The starting design is a 223-residue antibody Fv that sits against a DUF600 family protein from Gammaproteobacteria. All the structures and outcomes described here come from computation, and none has been measured in the laboratory.

Target: MENIDTLYLSIARNIINNTSSSWDSAEINAEVFDGTVKLKGGYHCNNIFTTFKFRHFDRKIISDFESIHLITTENLDNNWNRAKFTLEPSGDFNMEFEWDQELADEIERLNNE

Starting design: VH: QVQLQESGPGLVKPSETLSLTCTVSGFSVEDSFGHWVRQAPGKGLEWLGVIDGEGDTEYNTPFTSRLTISVDTSKNQFSLKLSSVTAADTAVYYCARDEGQPFDHWGQGTLVTVSS VL: EIVLTQSPDFQSVTPKEKVTITCRASQSVSTHVHWYQQKPDQSPKLLIKHSDTLESGIPSRFSGSGSGTDFTLTINSLEAEDAATYYCQQQKNFPWTFGQGTKLEIK

Co-folded model of the target and the binder:
Amino acid sequence: MENIDTLYLSIARNIINNTSSSWDSAEINAEVFDGTVKLKGGYHCNNIFTTFKFRHFDRKIISDFESIHLITTENLDNNWNRAKFTLEPSGDFNMEFEWDQELADEIERLNNE
Amino acid sequence: QVQLQESGPGLVKPSETLSLTCTVSGFSVEDSFGHWVRQAPGKGLEWLGVIDGEGDTEYNTPFTSRLTISVDTSKNQFSLKLSSVTAADTAVYYCARDEGQPFDHWGQGTLVTVSS
Amino acid sequence: EIVLTQSPDFQSVTPKEKVTITCRASQSVSTHVHWYQQKPDQSPKLLIKHSDTLESGIPSRFSGSGSGTDFTLTINSLEAEDAATYYCQQQKNFPWTFGQGTKLEIK
């Protein structure tokens, strides 16, 4: 549906709408598994880190990460369950993906409770 | 397996406080949003409010003066207190989980009757 | 607050026919509309998320569409077990709100 560049821009716009007017850097750490997206993160301004209140984000952020997961994991050899998106006011961004086996094991344990 | 279960008294006297607890398993309340929704007999669904794992809340406007939602992460529970109840607060009360999805997991619901 | 108005309030429908239920928002909600089915004495059950995405395990005769202010739930070839009350919900802005509900009965 959307291409990955459009999804990155959507995440970036959502972040910008949830920072102060002056900020130095922002990050979102996503856990993506079993159709679930969990978000943590915040932004730095003058050496102060302010956590995001994700309930105030446009909820498209959730489908953005789901879509990114679908696009980037078409080949089973490249699966991931953690992503870190970082953004600077310049518009420079980075996306890092990680497979966390401890997270995968914990989710399996919780699903069997 | 994600489960939510409401518990609390089914009968509350007018002017007193309605108190309910939602016990969650399969995920941590620290990592999710806990919601309360109610449904008066024969009526539609009414969203009451939400709490996150840090204790931050958002309440529906009519309830801001009477509603308190709280979370106990050590027990994996979140709770509702509605003060100064009247017969209009008689309803089935549901808890629901939000991890960025629409409400895909609901408790079974518990009827609370406000009566003398 | 965003008001959701469903139409119709009630509909009696012959099995195997197509049913269309609409939900209109008082302001744009993008695609942040979800549909629930509720049978008597049961918790609501999610059918459609994000306007048009079928929830896992839901029969393909259910579908959704819409963006902005106008949304539709469609049931192709209605079955007896589809007799229920259907609600739309928006999750664009707090407070989150539901439509008033649409009750379907089978003739």

Numbering runs sequentially along each chain, and binder residues are marked VH or VL. The Fv gathers around two target arginines. R55 forms salt bridges with VH D52 and VH E58, while VH F33 and VL F94 rest against it. R59 pairs with VH D98, hydrogen bonds to VL Q91 and the backbone of VH G100, and lies against VL W96. Nearby, VH D56 engages target K53, and VL H32 and VL K92 meet target D58. Each candidate is made from the best design so far and compared with it.

## Candidate 1: VH D56→G

VH D56, in CDR-H2, forms a salt bridge with target K53 and leans on R55. The swap to glycine weakens predicted binding and is dropped. The variant has no reliably modelled position on the target. Glycine removes both charge and packing surface, and may also loosen the loop.

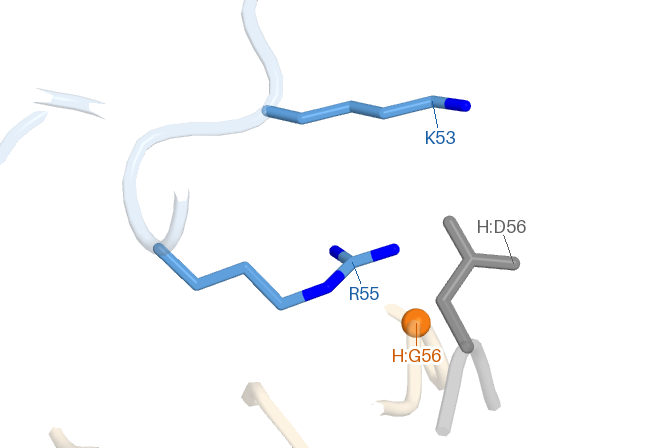
VH D56→G near target K53 and R55, with the old side chain gray, the new one orange and target residues blue. Dashes in these pictures mark polar contacts in a single prediction; the text counts only contacts that most of the models share.

## Candidate 2: VH E99→L

VH E99, in CDR-H3, only grazes target T36 and V37. With leucine here, predicted binding is about equal to that of the best design so far, which stays in place. Leucine brushes target T36 and I62, while VH F33 loses its packing against R55. Neither side chain at position 99 seems to contribute much.

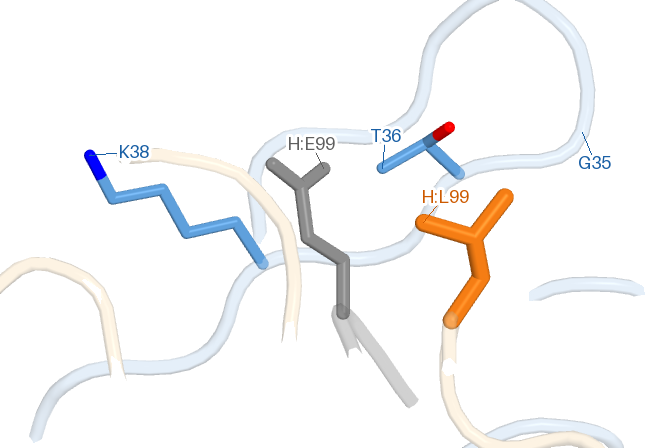
VH E99→L with target G35, T36 and K38.

## Candidate 3: VH E99→L and VL H32→K

The same leucine now accompanies a lysine in CDR-L1, where VL H32 hydrogen bonds to target D58 and lies against D58, R59 and K60. This variant is predicted to be a weaker binder, and neither swap is kept. Its placement is uncertain. Since leucine alone makes little difference, suspicion falls on the lysine, which brings positive charge close to target R59 and K60.

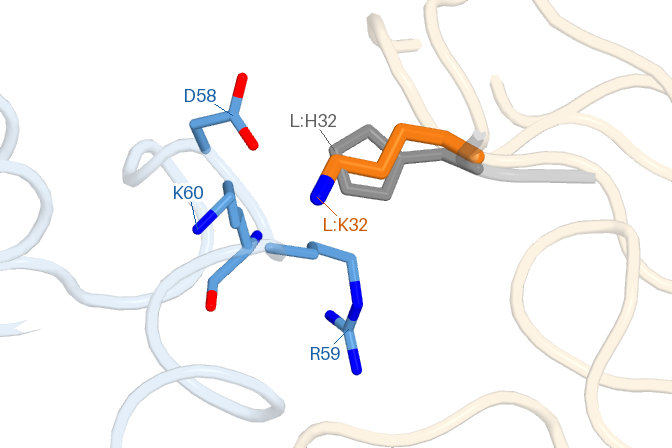
VL H32→K laid onto the earlier design's pose, beside target D58, R59 and K60.

## Candidate 4: VH Q101→G and VL H32→K

VH Q101, in CDR-H3, lightly touches target R59, I62 and E66. It becomes glycine, while lysine again replaces the histidine beside target D58. The binder with both swaps is a weaker predicted hit and is set aside. No dependable pose emerges. Lost histidine contacts or a floppier CDR-H3 could each be responsible.

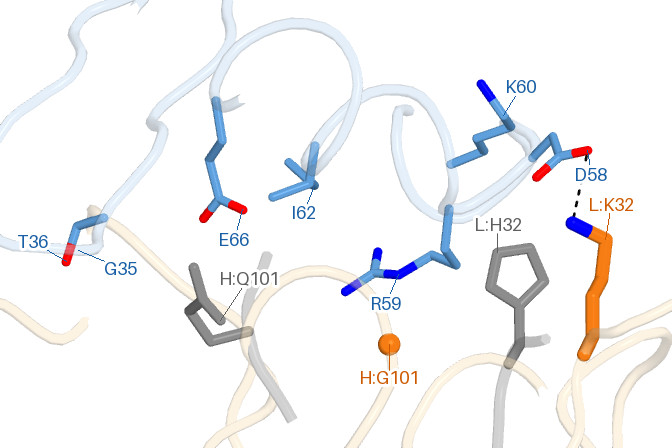
VL H32→K and VH Q101→G, with target residues including D58, R59, K60, I62 and E66.

## Candidate 5: VH D31→N

VH D31, in CDR-H1, sits just within reach of target K38. For predicted binding, asparagine here is detrimental, so aspartate stays. The new contacts cannot be read with confidence. Asparagine keeps the size but removes the charge, which suggests that attraction to K38 matters even with little direct contact.

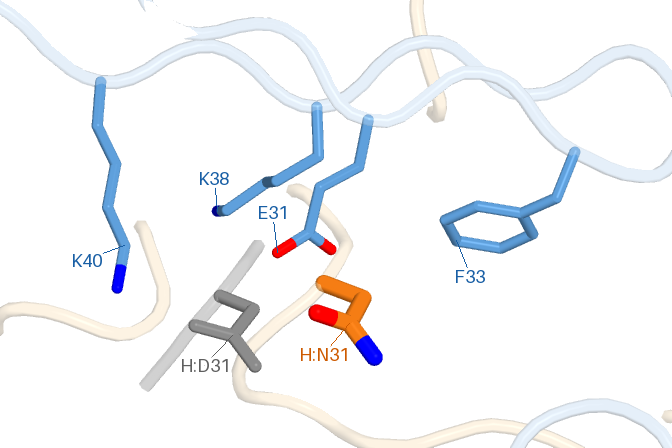
VH D31→N with target E31, F33, K38 and K40.

## Candidate 6: VH E58→L

VH E58, in CDR-H2, makes a salt bridge with target R55. Swapping it for leucine weakens computed binding, and glutamate is retained. The variant finds no convincing pose. A hydrocarbon side chain cannot pair with arginine's charged tip, so the missing salt bridge is a likely cause.

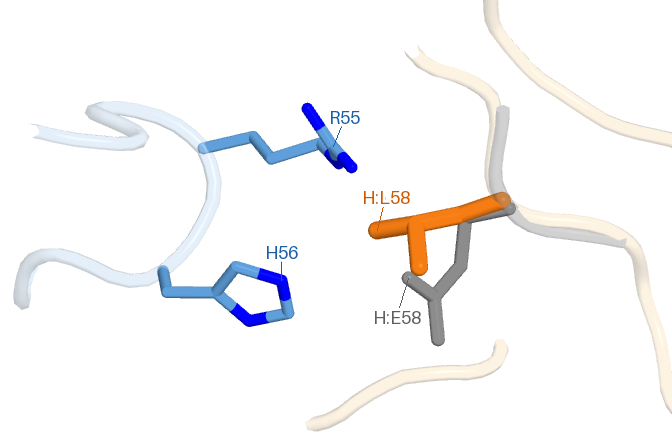
VH E58→L overlaid on the earlier design's pose, near target R55 and H56.

## Candidate 7: VH D31→N and VL H32→K

These swaps remove the acid near target K38 and the histidine ring against target D58, R59 and K60. Set against the best design so far, the pair is predicted to bind worse and is discarded. The bound arrangement is unresolved. VH D31→N is unfavorable alone, so the lysine's share is unclear, but it evidently brings no rescue.

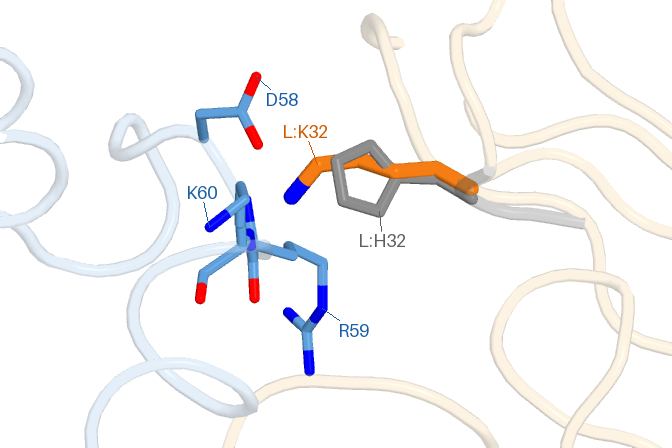
VL H32→K placed on the earlier design's pose, with target D58, R59 and K60.

## Candidate 8: VH F27→L and VL K92→N

VH F27, in CDR-H1, has no lasting contact with the target, whereas VL K92, in CDR-L3, forms a salt bridge with target D58. The double variant is a weaker binder in the prediction and goes no further. It cannot be placed reliably. Losing the salt bridge is a plausible cause, but phenylalanine at the other site often supports the shape of CDR-H1, and the two effects cannot be separated.

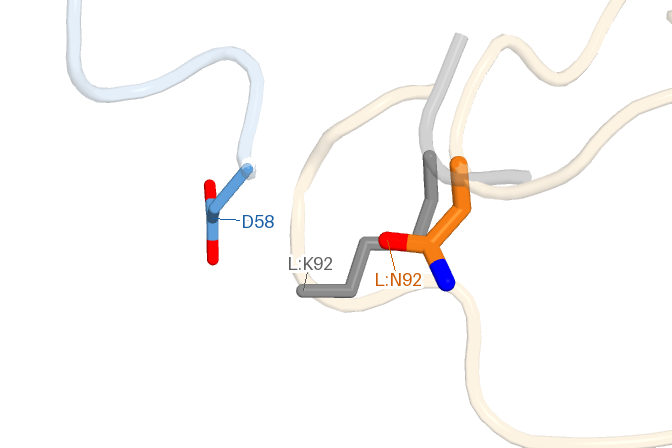
VL K92→N beside target D58.

## Candidate 9: VH G26→D

VH G26, in CDR-H1, makes no consistent target contact. With aspartate there, the binder is modelled as a weaker hit, so glycine remains. There is no trustworthy pose, and contacts do not explain the result. Glycine can adopt backbone angles that strain other residues, and the loop may need that freedom.

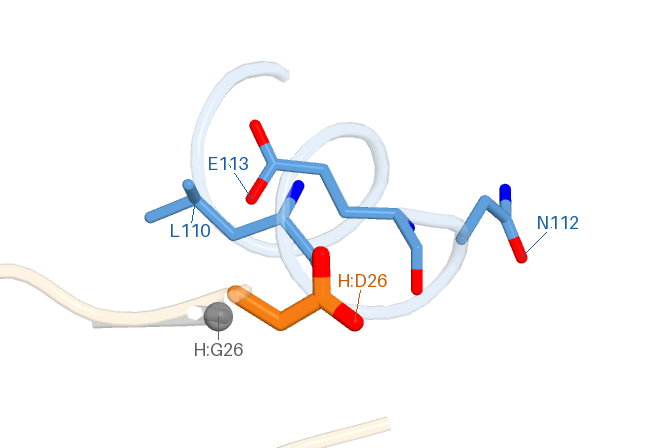
VH G26→D laid onto the earlier design's pose, with target L110, N112 and E113.

## Candidate 10: VH V50→Y

VH V50, in CDR-H2, just brushes target R55. The swap to tyrosine is detrimental to expected binding and is not adopted. How this variant would sit is unclear. A large ring in place of compact valine may crowd the residues that surround the arginine.

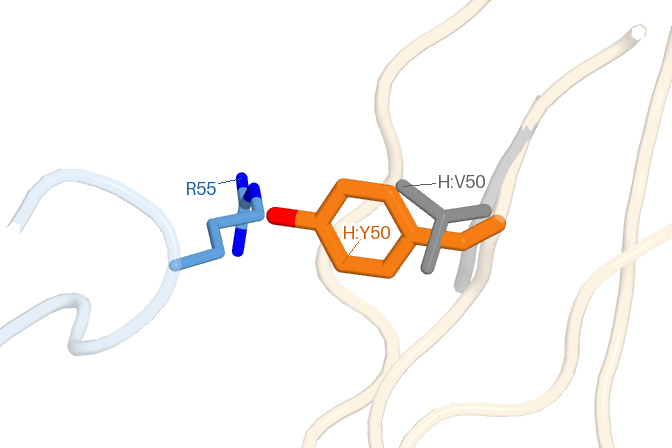
VH V50→Y overlaid on the earlier design's pose, next to target R55.

## Candidate 11: VH E58→D

Aspartate keeps the charge of VH E58, a salt-bridge partner of target R55, on a side chain one carbon shorter. The swap greatly improves predicted binding, and this becomes the best design so far.

VH D58 preserves the salt bridge and adds a hydrogen bond to target H56. Nearby, VH D56 now also packs against target K53. The shorter side chain probably holds its carboxylate where it can serve R55 and H56 together. Even a conservative swap can matter when polar contacts depend on exact distances.

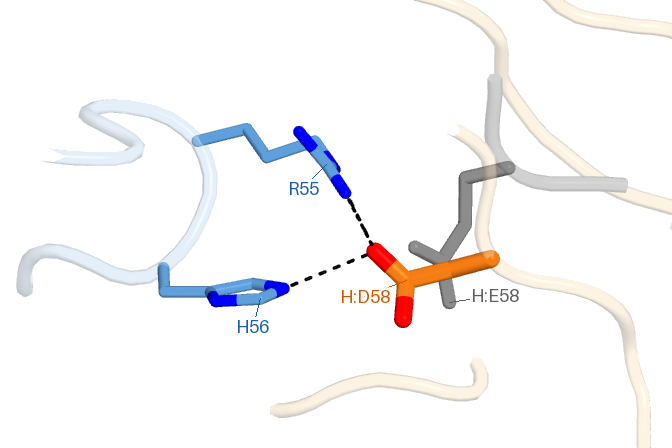
VH E58→D with target R55 and H56.

## Candidate 12: VL F94→E

In the design carrying VH D58, VL F94 of CDR-L3 rests against target R55 and H56. Compared with that design, the glutamate variant is predicted to bind far worse and is rejected.

VL E94 forms a salt bridge with R55, and packing appears between VH V50 and R55 and between VL Q91 and R59. However, the ring's contacts are gone, and VH D56 no longer packs against R55. With acids already around it, this arginine apparently gains more from an aromatic surface than from another charge.

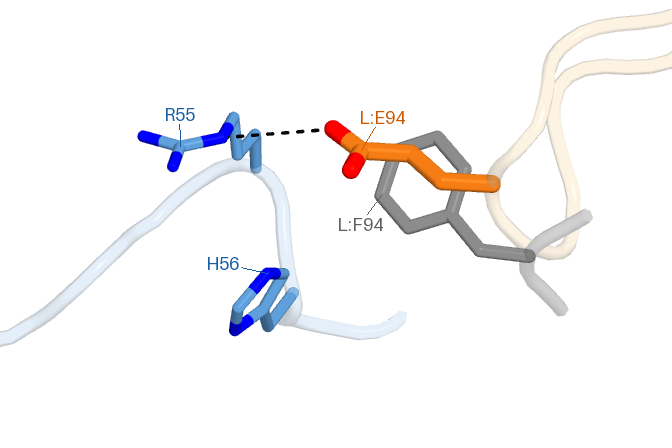
VL F94→E with target R55 and H56.

## Candidate 13: VH D58→T

VH D58 pairs with target R55 and hydrogen bonds to H56. The threonine variant is expected to be a much weaker binder, so aspartate stays. No clear pose is found. Threonine is short and polar but also branched and uncharged, which suggests that this position needs the carboxylate as well as the short reach.

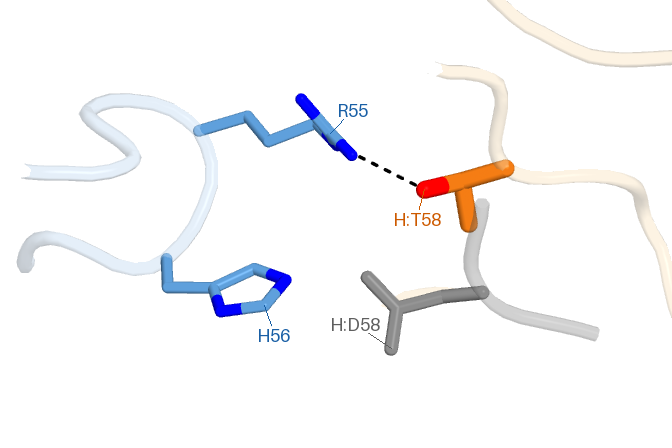
VH D58→T with target R55 and H56.

## Candidate 14: VL H32→D

VL H32 now hydrogen bonds to target D58 and lies against D58 and R59. With aspartate in its place, the binder is a far weaker computed hit, and histidine is kept. The new contacts are uncertain, but an acid could repel target D58. Since the lysine-containing candidates also fare worse, the site may favor histidine's mix of packing and hydrogen bonding over either full charge.

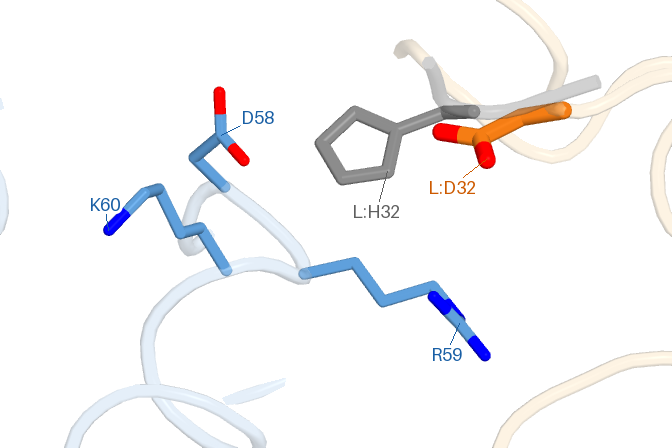
VL H32→D with target D58, R59 and K60.

## Candidate 15: VH E54→D and VH T57→Y

Both positions lie in CDR-H2. VH E54 has no persistent target contact, and VH T57 only skims target R55. Together the swaps are beneficial for predicted binding, and both join VH D58 in the best design so far.

VH D54 still makes no regular contact, while VH Y57 forms a backbone hydrogen bond with R55. Elsewhere, VH D31 gains packing against target K38. A backbone bond does not require tyrosine's ring, so the loop may simply have settled differently. Neither swap can be credited alone.

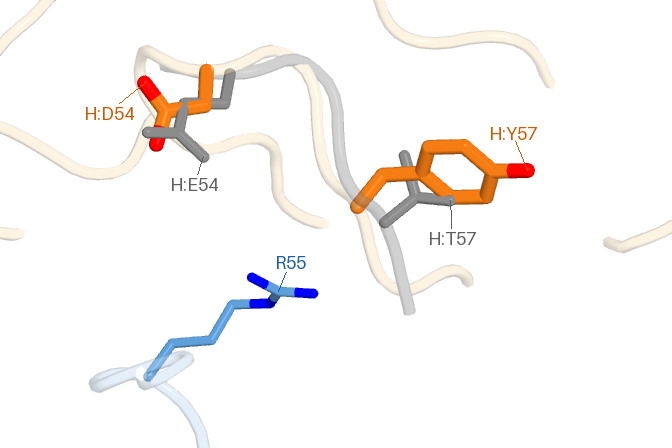
VH T57→Y and VH E54→D with target R55.

## Candidate 16: VH D31→K and VH Y57→V

VH D31 now packs against target K38 and forms a salt bridge with it, and VH Y57 has its backbone bond to R55. Swapping them for lysine and valine sharply weakens modelled binding, and neither is carried forward. The complex cannot be confidently placed. Repulsion between the two lysines would fit the result for VH D31→N, though branched valine may also disturb CDR-H2.

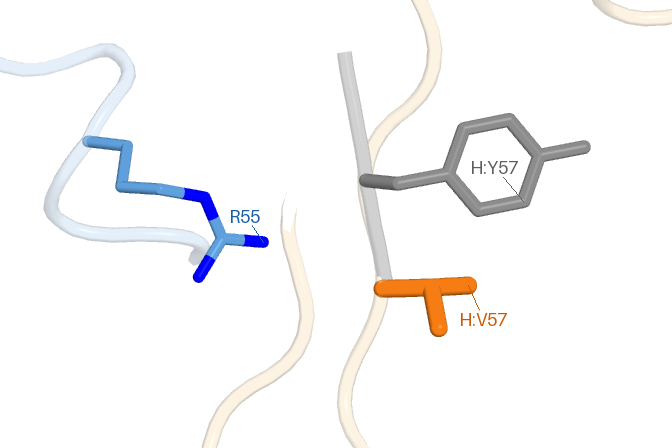
VH Y57→V beside target R55.

## Candidate 17: VH G100→Y

VH G100, in CDR-H3, makes only glancing contact with target R59 and I62 at this stage. Against the best design so far, the tyrosine variant is predicted to bind better, and it takes over.

VH Y100 packs against target L39, F54 and I62. VH D31 loses its packing against K38 but keeps the salt bridge. The ring probably covers a hydrophobic patch that glycine cannot reach, outweighing that loss.

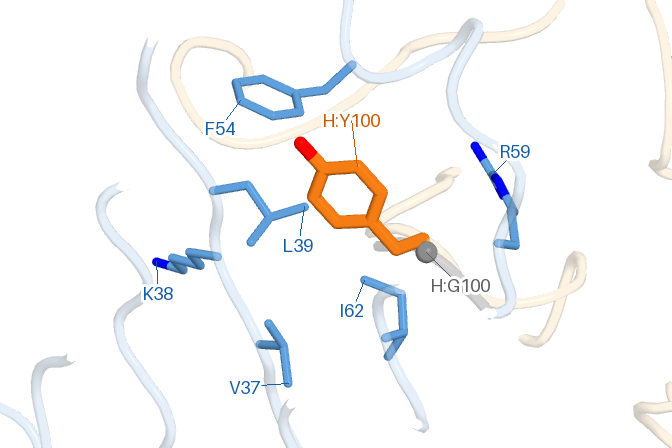
VH G100→Y with target V37, K38, L39, F54, R59 and I62.

## What the target wants

Candidate 17 is the best design overall. It carries VH E54→D, T57→Y, E58→D and G100→Y, with VL unchanged. Its interface is modelled with confidence, and it is predicted to bind far better than the start.

Final design: VH: QVQLQESGPGLVKPSETLSLTCTVSGFSVEDSFGHWVRQAPGKGLEWLGVIDGDGDYDYNTPFTSRLTISVDTSKNQFSLKLSSVTAADTAVYYCARDEYQPFDHWGQGTLVTVSS VL: EIVLTQSPDFQSVTPKEKVTITCRASQSVSTHVHWYQQKPDQSPKLLIKHSDTLESGIPSRFSGSGSGTDFTLTINSLEAEDAATYYCQQQKNFPWTFGQGTKLEIK

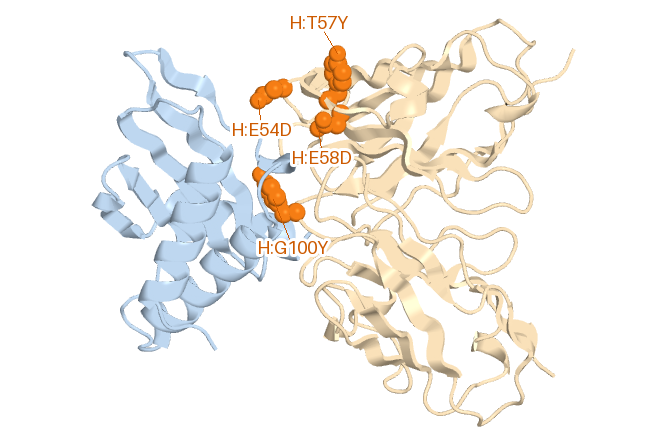
The whole final complex, with the target pale blue, the binder pale orange and side chains that differ from the start as orange spheres.

The predictions favor a binder that surrounds target R55 and R59 with both acids and aromatic rings. VH D52, D56 and D58 supply the charge around R55, while VH F33 and VL F94 supply the packing. Aspartate is the best residue tried at VH 58, where it also reaches target H56. R59 is held by VH D98, VL Q91 and VL W96, although no candidate varies them.

Around this core, the predictions favor an acid at VH 31 facing target K38, histidine at VL 32 against target D58, and tyrosine at VH 100 over target L39, F54 and I62. VL K92 pairs with target D58, but its value is not tested alone. Likewise, VH D54 and Y57 are supported only as a pair.

They argue against removing the acids at VH 31, 56 or 58, putting a full charge at VL 32, trading the ring at VL 94 for an acid, fitting a bulky ring at VH 50, or replacing VH G26 with aspartate. Although the site is rich in positive charge, adding acids is not enough: the favored designs place them precisely and keep aromatic packing beside them.